Researcher: The surface in question is a largely helical face of a PIN domain-containing protein from Bacteroidota, covered by a minibinder with two helices.

The target is: MAYNLFLDINIIVDAYLAERQGNNDAWTIISAGEVGVFNLFLSESVINTTAYLTSKSIKADMFKKGINEMLSFITVLPCSNETVIKAYHTAKNDLEKAVLYQIALDNKMDYFVTSDLKDYKKIAHPLLPVISAKKMVELLEN

The starting binder is: MSKEVFRRIVAANREIRPKAQAAYARRKAKSGNSIDPSFEVFLEAGEEARTLLREIIREDEEK

The predicted pose of the binder on its target:
């Protein structure tokens, strides 16, 4: 049974921007998901934030092609009123991260994959461990 | 899925990625710093990766 992996924005950025330090491991996760090794998930907000962060360096038509290809094998998870309410109840100071994590938790993901381990471990729930792309590859390779 | 299959997937990506990085460097030098060719390069590399990784999966399923 394949793991259900929720991808934080920095995993998408790492996989598709050639000069990112985490490019190899993020690419491995995404390409493995494309062939069915993982079930990959993200939220609409991940897409929107990626578009914003890359808007000056990547042409819109190329970004759209890349997103369309990813969405053929990556699922966009819904965010409910209850999810936002729960996230805001537990959040201390980073509401965006709290909502993103709560989306993954409410949809019963197996892992929350991010390079920002420090910030997400502050709000992590035992049912949804936070892991880096590097560690996920190491776990399955070994 | 076995760890051997996953190791083959990792190895296949290690083969593809140097080609993609070289193509990126060539296009980046040509376009300068104004446009990042990463998506173009990795979409193209993704087509090769899909073919190779799907073959790895198919071979394992036939065992």
């Amino acid at each position: 049974m394949a793991y259900n992996l929720f991808l934080d924005i920095n995993i998408i950025v790492d996989a598709y921007l050639a000069e990112r330090q985490g490019n190899n491991d993020a690419w491995t996760i995404i390409s493995a998901g494309e062939v069915g090794v993982f079930n990959l998930f993200l939220s609409e907000s991940v897409i929107n934030t990626t578009a914003y962060l890359t808007s000056k360096s990547i042409k819109a038509d190329m970004f759209k092609k890349g997103i369309n290809e990813m969405l053929s094998f990556i699922t966009v998870l819904p965010c409910s009123n209850e999810t936002v309410i729960k996230a805001y109840h537990t959040a201390k100071n980073d509401l965006e991260k709290a909502v993103l994590y709560q989306i993954a938790l409410d949809n019963k993901m197996d892992y929350f994959v991010t390079s920002d381990l420090k910030d997400y471990k502050k709000i992590a729930h035992p049912l949804l461990p936070v892991i880096s792309a590097k560690k996920m590859v190491e776990l399955l390779e070994n | 899925m076995s760890k051997e299959v996953f190791r083959r997937i990792v190895a296949a990506n290690r083969e593809i990625r140097p080609k993609a990085q070289a193509a990126y460097a060539r296009r980046k030098a040509k376009s300068g710093n104004s446009i990042d060719p990463s998506f173009e390069v990795f979409l193209e590399a993704g087509e090769e990766a899909r073919t190779l990784l799907r073959e790895i999966i198919r071979e394992d399923e036939e065992k």

How do they meet?

Modeller: The binder's first helix runs from a hydrophobic patch around target Val37 and Phe38 past Trp27 to Glu19. Its second crosses target Tyr16, Met62 and Glu34. All structures and binding effects here are model predictions, so experiments could show something different.

Researcher: What does A11K do?

Modeller: Predicted binding is reduced. Binder Ala11, in the first helix, has no stable target contact, and the lysine variant cannot be placed reliably. The contacts leave this unexplained.

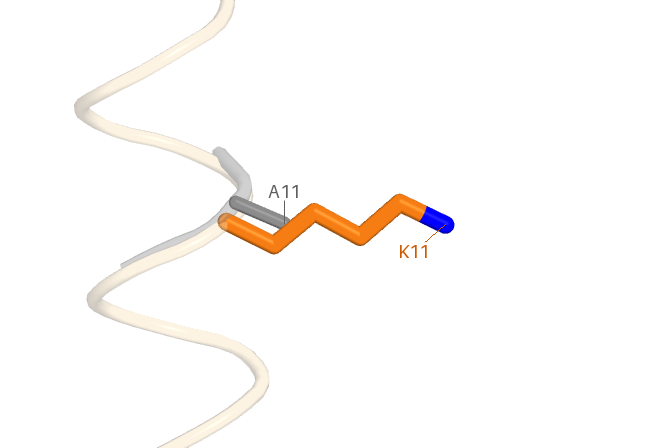
A11K, with no target residue near enough to draw; close-ups show old side chains in gray, new ones in orange and target residues in blue. Only one of the repeated predictions is pictured each time, with dashes for its possible hydrogen bonds; some don't hold up in repeat predictions, and the text doesn't count them.

Researcher: And K3R, near the binder's N-terminus?

Modeller: The predicted effect is negative. Lys3 rests against the target's terminal Asn142. Arginine keeps the charge, yet the pose becomes uncertain, so charge alone seems insufficient.

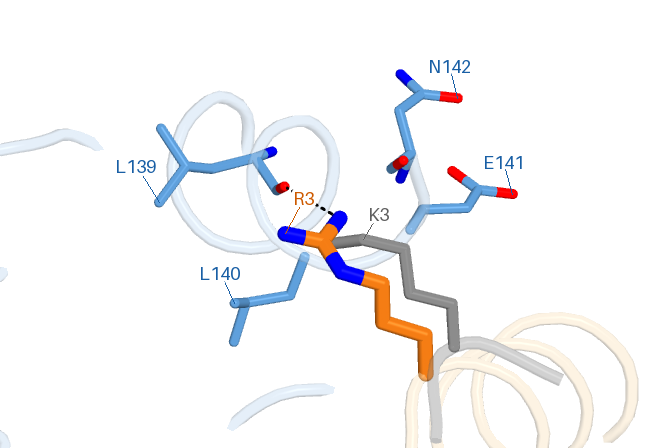
K3R beside target Leu140, Glu141 and Asn142.

Researcher: What about M1D with R14Y?

Modeller: Predicted binding is weaker, with no dependable pose. Binder Met1 lies on target Val37, while Arg14 only grazes target Glu141. Aspartate may suit that hydrophobic spot poorly, but either substitution could be responsible.

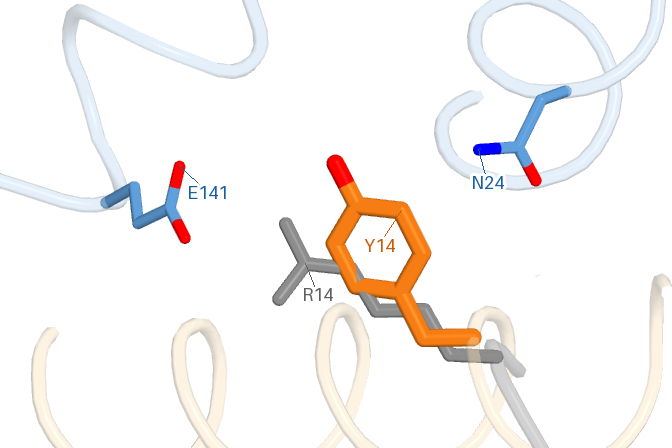
R14Y with target Asn24 and Glu141.

Researcher: How does R17S with R54Y fare?

Modeller: It is a poorer predicted binder, and its placement is unresolved. Binder Arg17 hydrogen-bonds to target Asn23 and Asn24, whereas Arg54 just brushes target Glu34 and Val35. Serine might sacrifice those bonds, though the tyrosine could matter too.

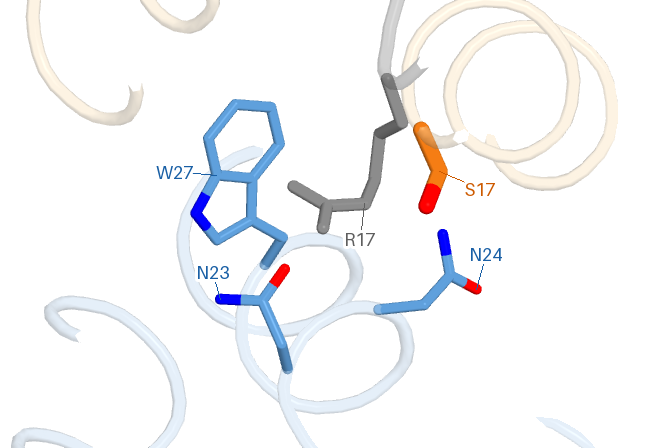
R17S near target Asn23, Asn24 and Trp27.

Researcher: And Y24W with E40L?

Modeller: The pair is predicted to be harmful. Binder Tyr24 hydrogen-bonds to target Glu19, and binder Glu40 touches target Met62. Tryptophan lacks tyrosine's hydroxyl, a possible cost, but no trustworthy pose is available to check.

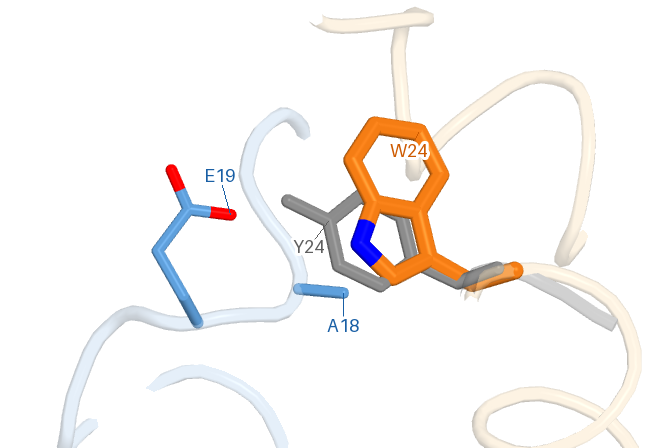
Y24W beside target Ala18 and Glu19.

Researcher: What happens with R14A and L53W?

Modeller: Predicted binding is improved, making this the current lead. In the binder's second helix, Trp53 keeps leucine's contacts with target Ser31 and Val35 and also reaches Trp27. Ala14 gives up a marginal contact with target Glu141. The broader ring plausibly helps, although neither substitution appears alone.

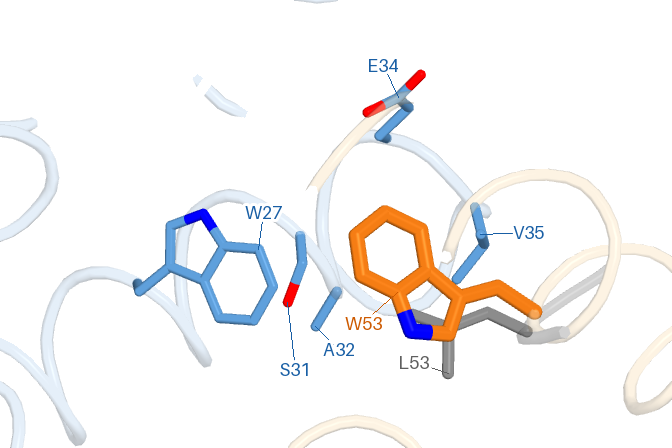
L53W with target Trp27, Ser31 and Val35.

Researcher: What about S38A with E47L?

Modeller: Predicted binding is much weaker, and the pose is unreliable. Binder Ser38 hydrogen-bonds to the backbone of target Ala18, which alanine's side chain cannot do. Leucine removes a like-charge pairing of binder Glu47 with target Glu69, but any relief fails to rescue the variant.

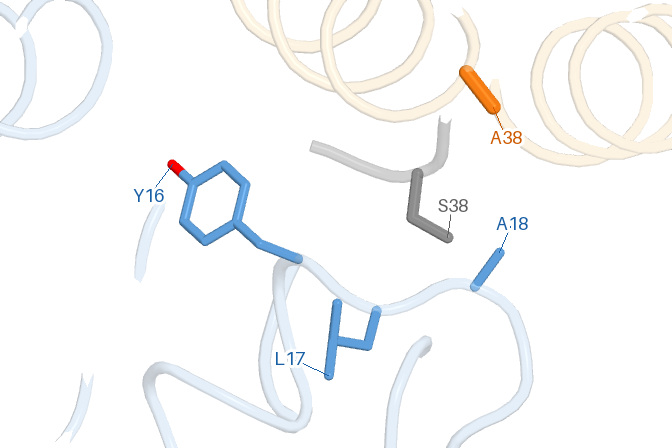
S38A overlaid on the earlier design's pose, near target Tyr16, Leu17 and Ala18.

Researcher: And F42Q by itself?

Modeller: The predicted effect is positive, and this becomes the current lead. Binder Phe42 sits against target Tyr16, Ala18, Asn23 and Trp27. Glutamine still touches Tyr16 and Trp27, adds Ala15 and hydrogen-bonds to Asn23, suggesting that this partly polar site suits an amide. Nearby, binder Ser38 takes over from Tyr24 in bonding to target Glu19.

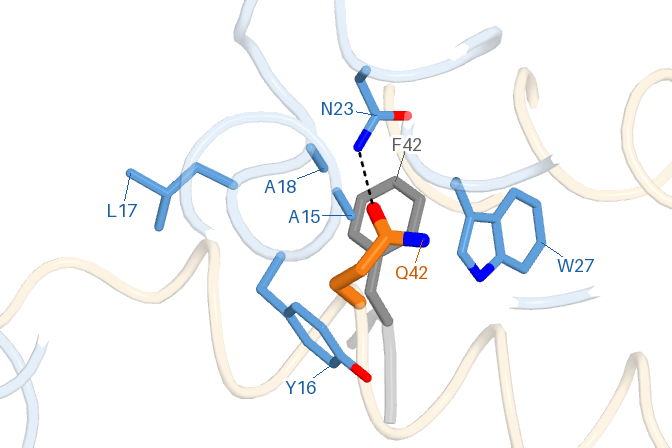
F42Q among target Ala15, Tyr16, Asn23 and Trp27.

Researcher: How about L43F with A45M?

Modeller: Predicted binding is greatly reduced. Binder Leu43 contacts target Tyr16, Met62 and Gly66, and Ala45 lies against target Trp27. Both replacements are bulkier and could crowd the interface, though no clear pose emerges to confirm it.

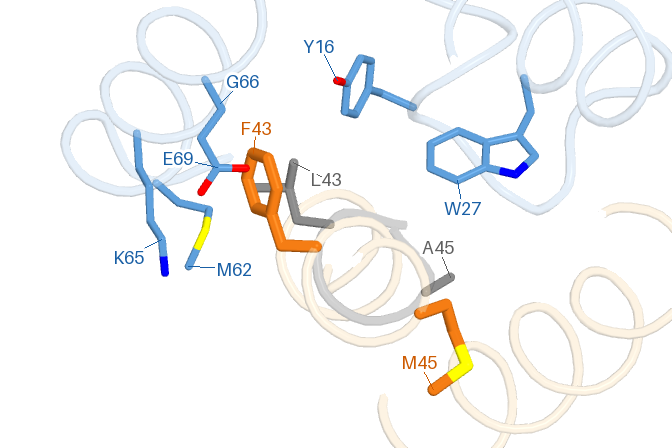
L43F and A45M near target Tyr16, Trp27, Met62 and Gly66.

Researcher: And F6M with R17Q?

Modeller: This is a poorer predicted binder. Binder Met6 retains target Ala32, Val37 and Leu140 but loses phenylalanine's contacts with Thr28, Phe38, Val137 and Glu141. Binder Gln17 keeps the bond to target Asn23 while trading Asn24 for Trp27. The less well filled hydrophobic patch is a likely, unproven cause.

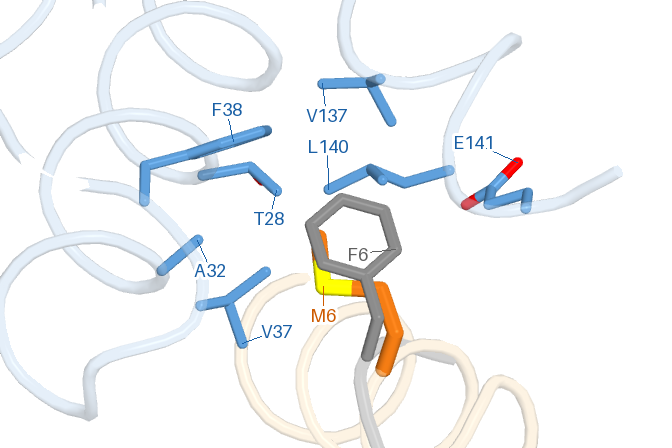
F6M among target Ala32, Val37, Phe38, Val137 and Leu140.

Researcher: What do R17T and L43Y do?

Modeller: Predicted binding is much stronger, giving a new current lead. Binder Thr17 hydrogen-bonds to target Asn24, where arginine bonds to Asn23. Binder Tyr43 leaves leucine's partners for target Lys65 and Glu69, hydrogen-bonding to the latter. Both hydroxyls appear well matched to polar neighbours, so the credit stays with the pair.

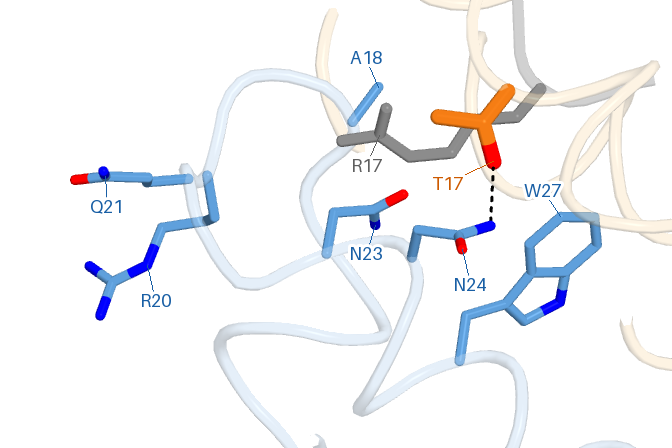
R17T near target Asn23, Asn24 and Trp27.

Researcher: What about F6S with Q42Y?

Modeller: The predicted effect is strongly negative, with no credible placement. Serine removes binder Phe6's ring from the hydrophobic patch, and tyrosine replaces the amide that bonds to target Asn23. Either could be costly.

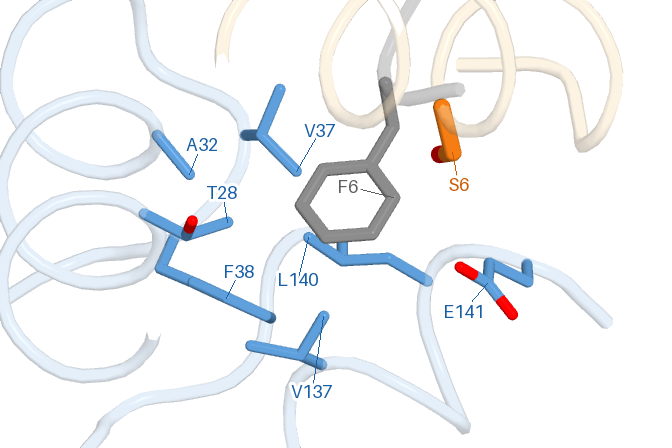
F6S with target Val37, Phe38, Val137 and Leu140.

Researcher: And Q42M with W53L?

Modeller: Together they are predicted to be very harmful. Binder Met42 keeps target Tyr16 and Ala18 and touches Trp27, but loses the Asn23 bond. Binder Leu53 keeps target Ser31 and Val35 but no longer reaches Trp27. This fits a preference for both the amide and the large ring, without separating them.

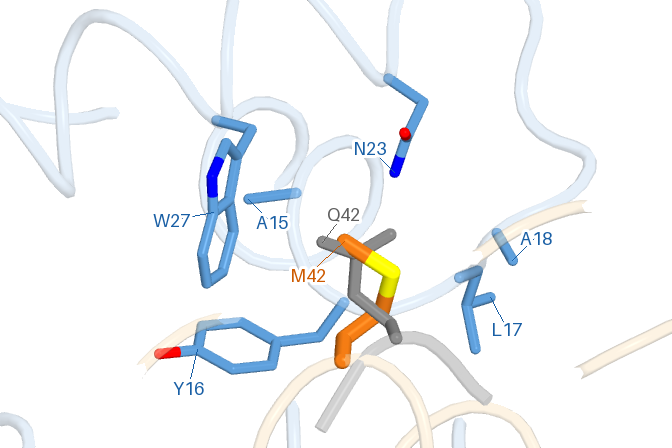
Q42M among target Tyr16, Ala18, Asn23 and Trp27.

Researcher: How does A49S fare?

Modeller: Predicted binding is sharply reduced, and the pose is in doubt. Binder Ala49 presses against target Trp27. Since this is the only substitution, I infer that the spot tolerates a hydroxyl poorly, or that serine's lower helix propensity unsettles the second helix.

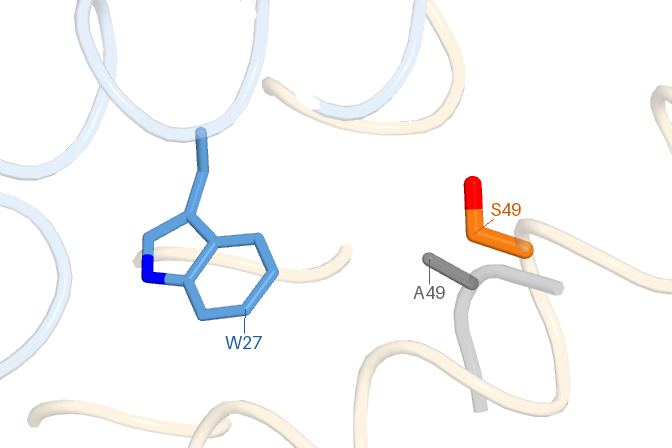
A49S beside target Trp27.

Researcher: And R27E with R50F?

Modeller: That is a far poorer predicted binder, lacking a well-defined pose. Binder Arg27 has no persistent target contact, while Arg50 forms a salt bridge with target Glu34. Phenylalanine cannot replace that bridge, though the charge reversal may also contribute.

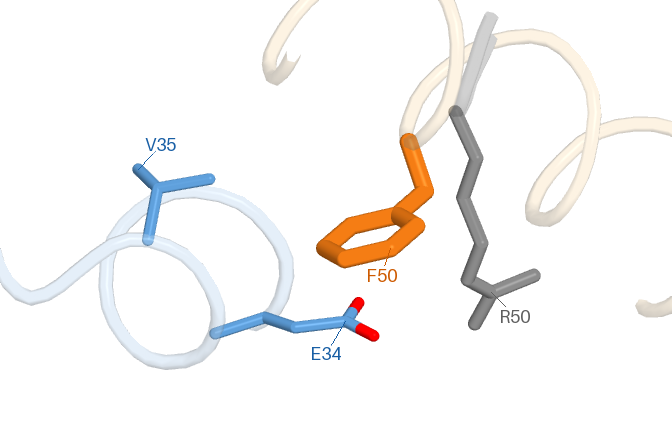
R50F near target Glu34 and Val35.

Researcher: What about A14R with I35L?

Modeller: Predicted binding is improved, and both substitutions are kept. Binder Ala14 only skims target Asn24, whereas the restored arginine forms a salt bridge with target Glu141. In the binder's loop, Leu35 keeps isoleucine's contact with target Lys59 and adds Ser57. Either may help, and arginine's merely marginal contact in the starting design suggests its value depends on context.

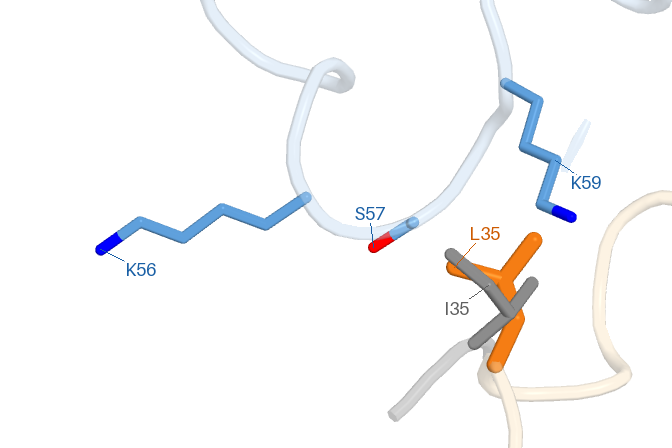
I35L with target Lys56, Ser57 and Lys59.

Researcher: Which design is best overall?

Modeller: That latest variant, carrying R17T, I35L, F42Q, L43Y and L53W. Its modelled interface is confident, and predicted binding is much stronger than at the start.

Its sequence is: MSKEVFRRIVAANREITPKAQAAYARRKAKSGNSLDPSFEVQYEAGEEARTLWREIIREDEEK

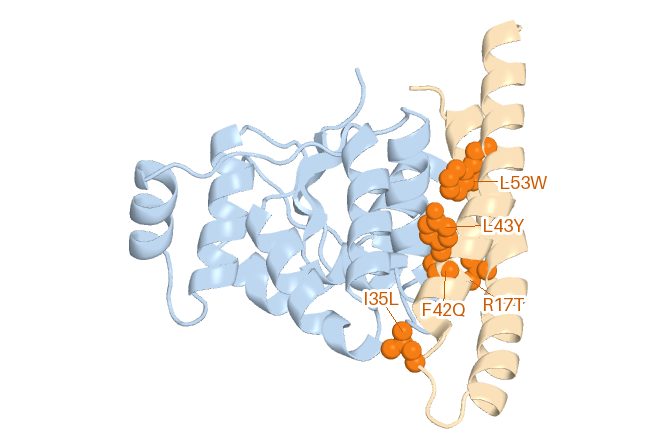
The final complex, with the target pale blue, the binder pale orange and side chains that differ from the start as orange spheres.

Researcher: So what does this target want from a binder?

Modeller: The predictions favor large aromatic side chains on its hydrophobic surfaces: binder Phe6 in the patch around target Val37 and Phe38, and binder Trp53 across target Trp27 and Val35, with small, nonpolar Ala49 also against Trp27.

At polar sites they favor matched partners: binder Gln42 for target Asn23, Thr17 for Asn24, Ser38 for Ala18 and Glu19, and Tyr43 for Glu69. Binder Arg14 and Arg50 pair with target Glu141 and Glu34.

They argue against serine at binder position 49 and for keeping glutamine at 42 over phenylalanine, the clearest lessons at the heart of the interface because those substitutions appear alone. More tentatively, since the evidence comes from pairs, avoid shrinking Phe6 or Trp53, enlarging Ala45, or removing Ser38's hydroxyl or Arg50's charge.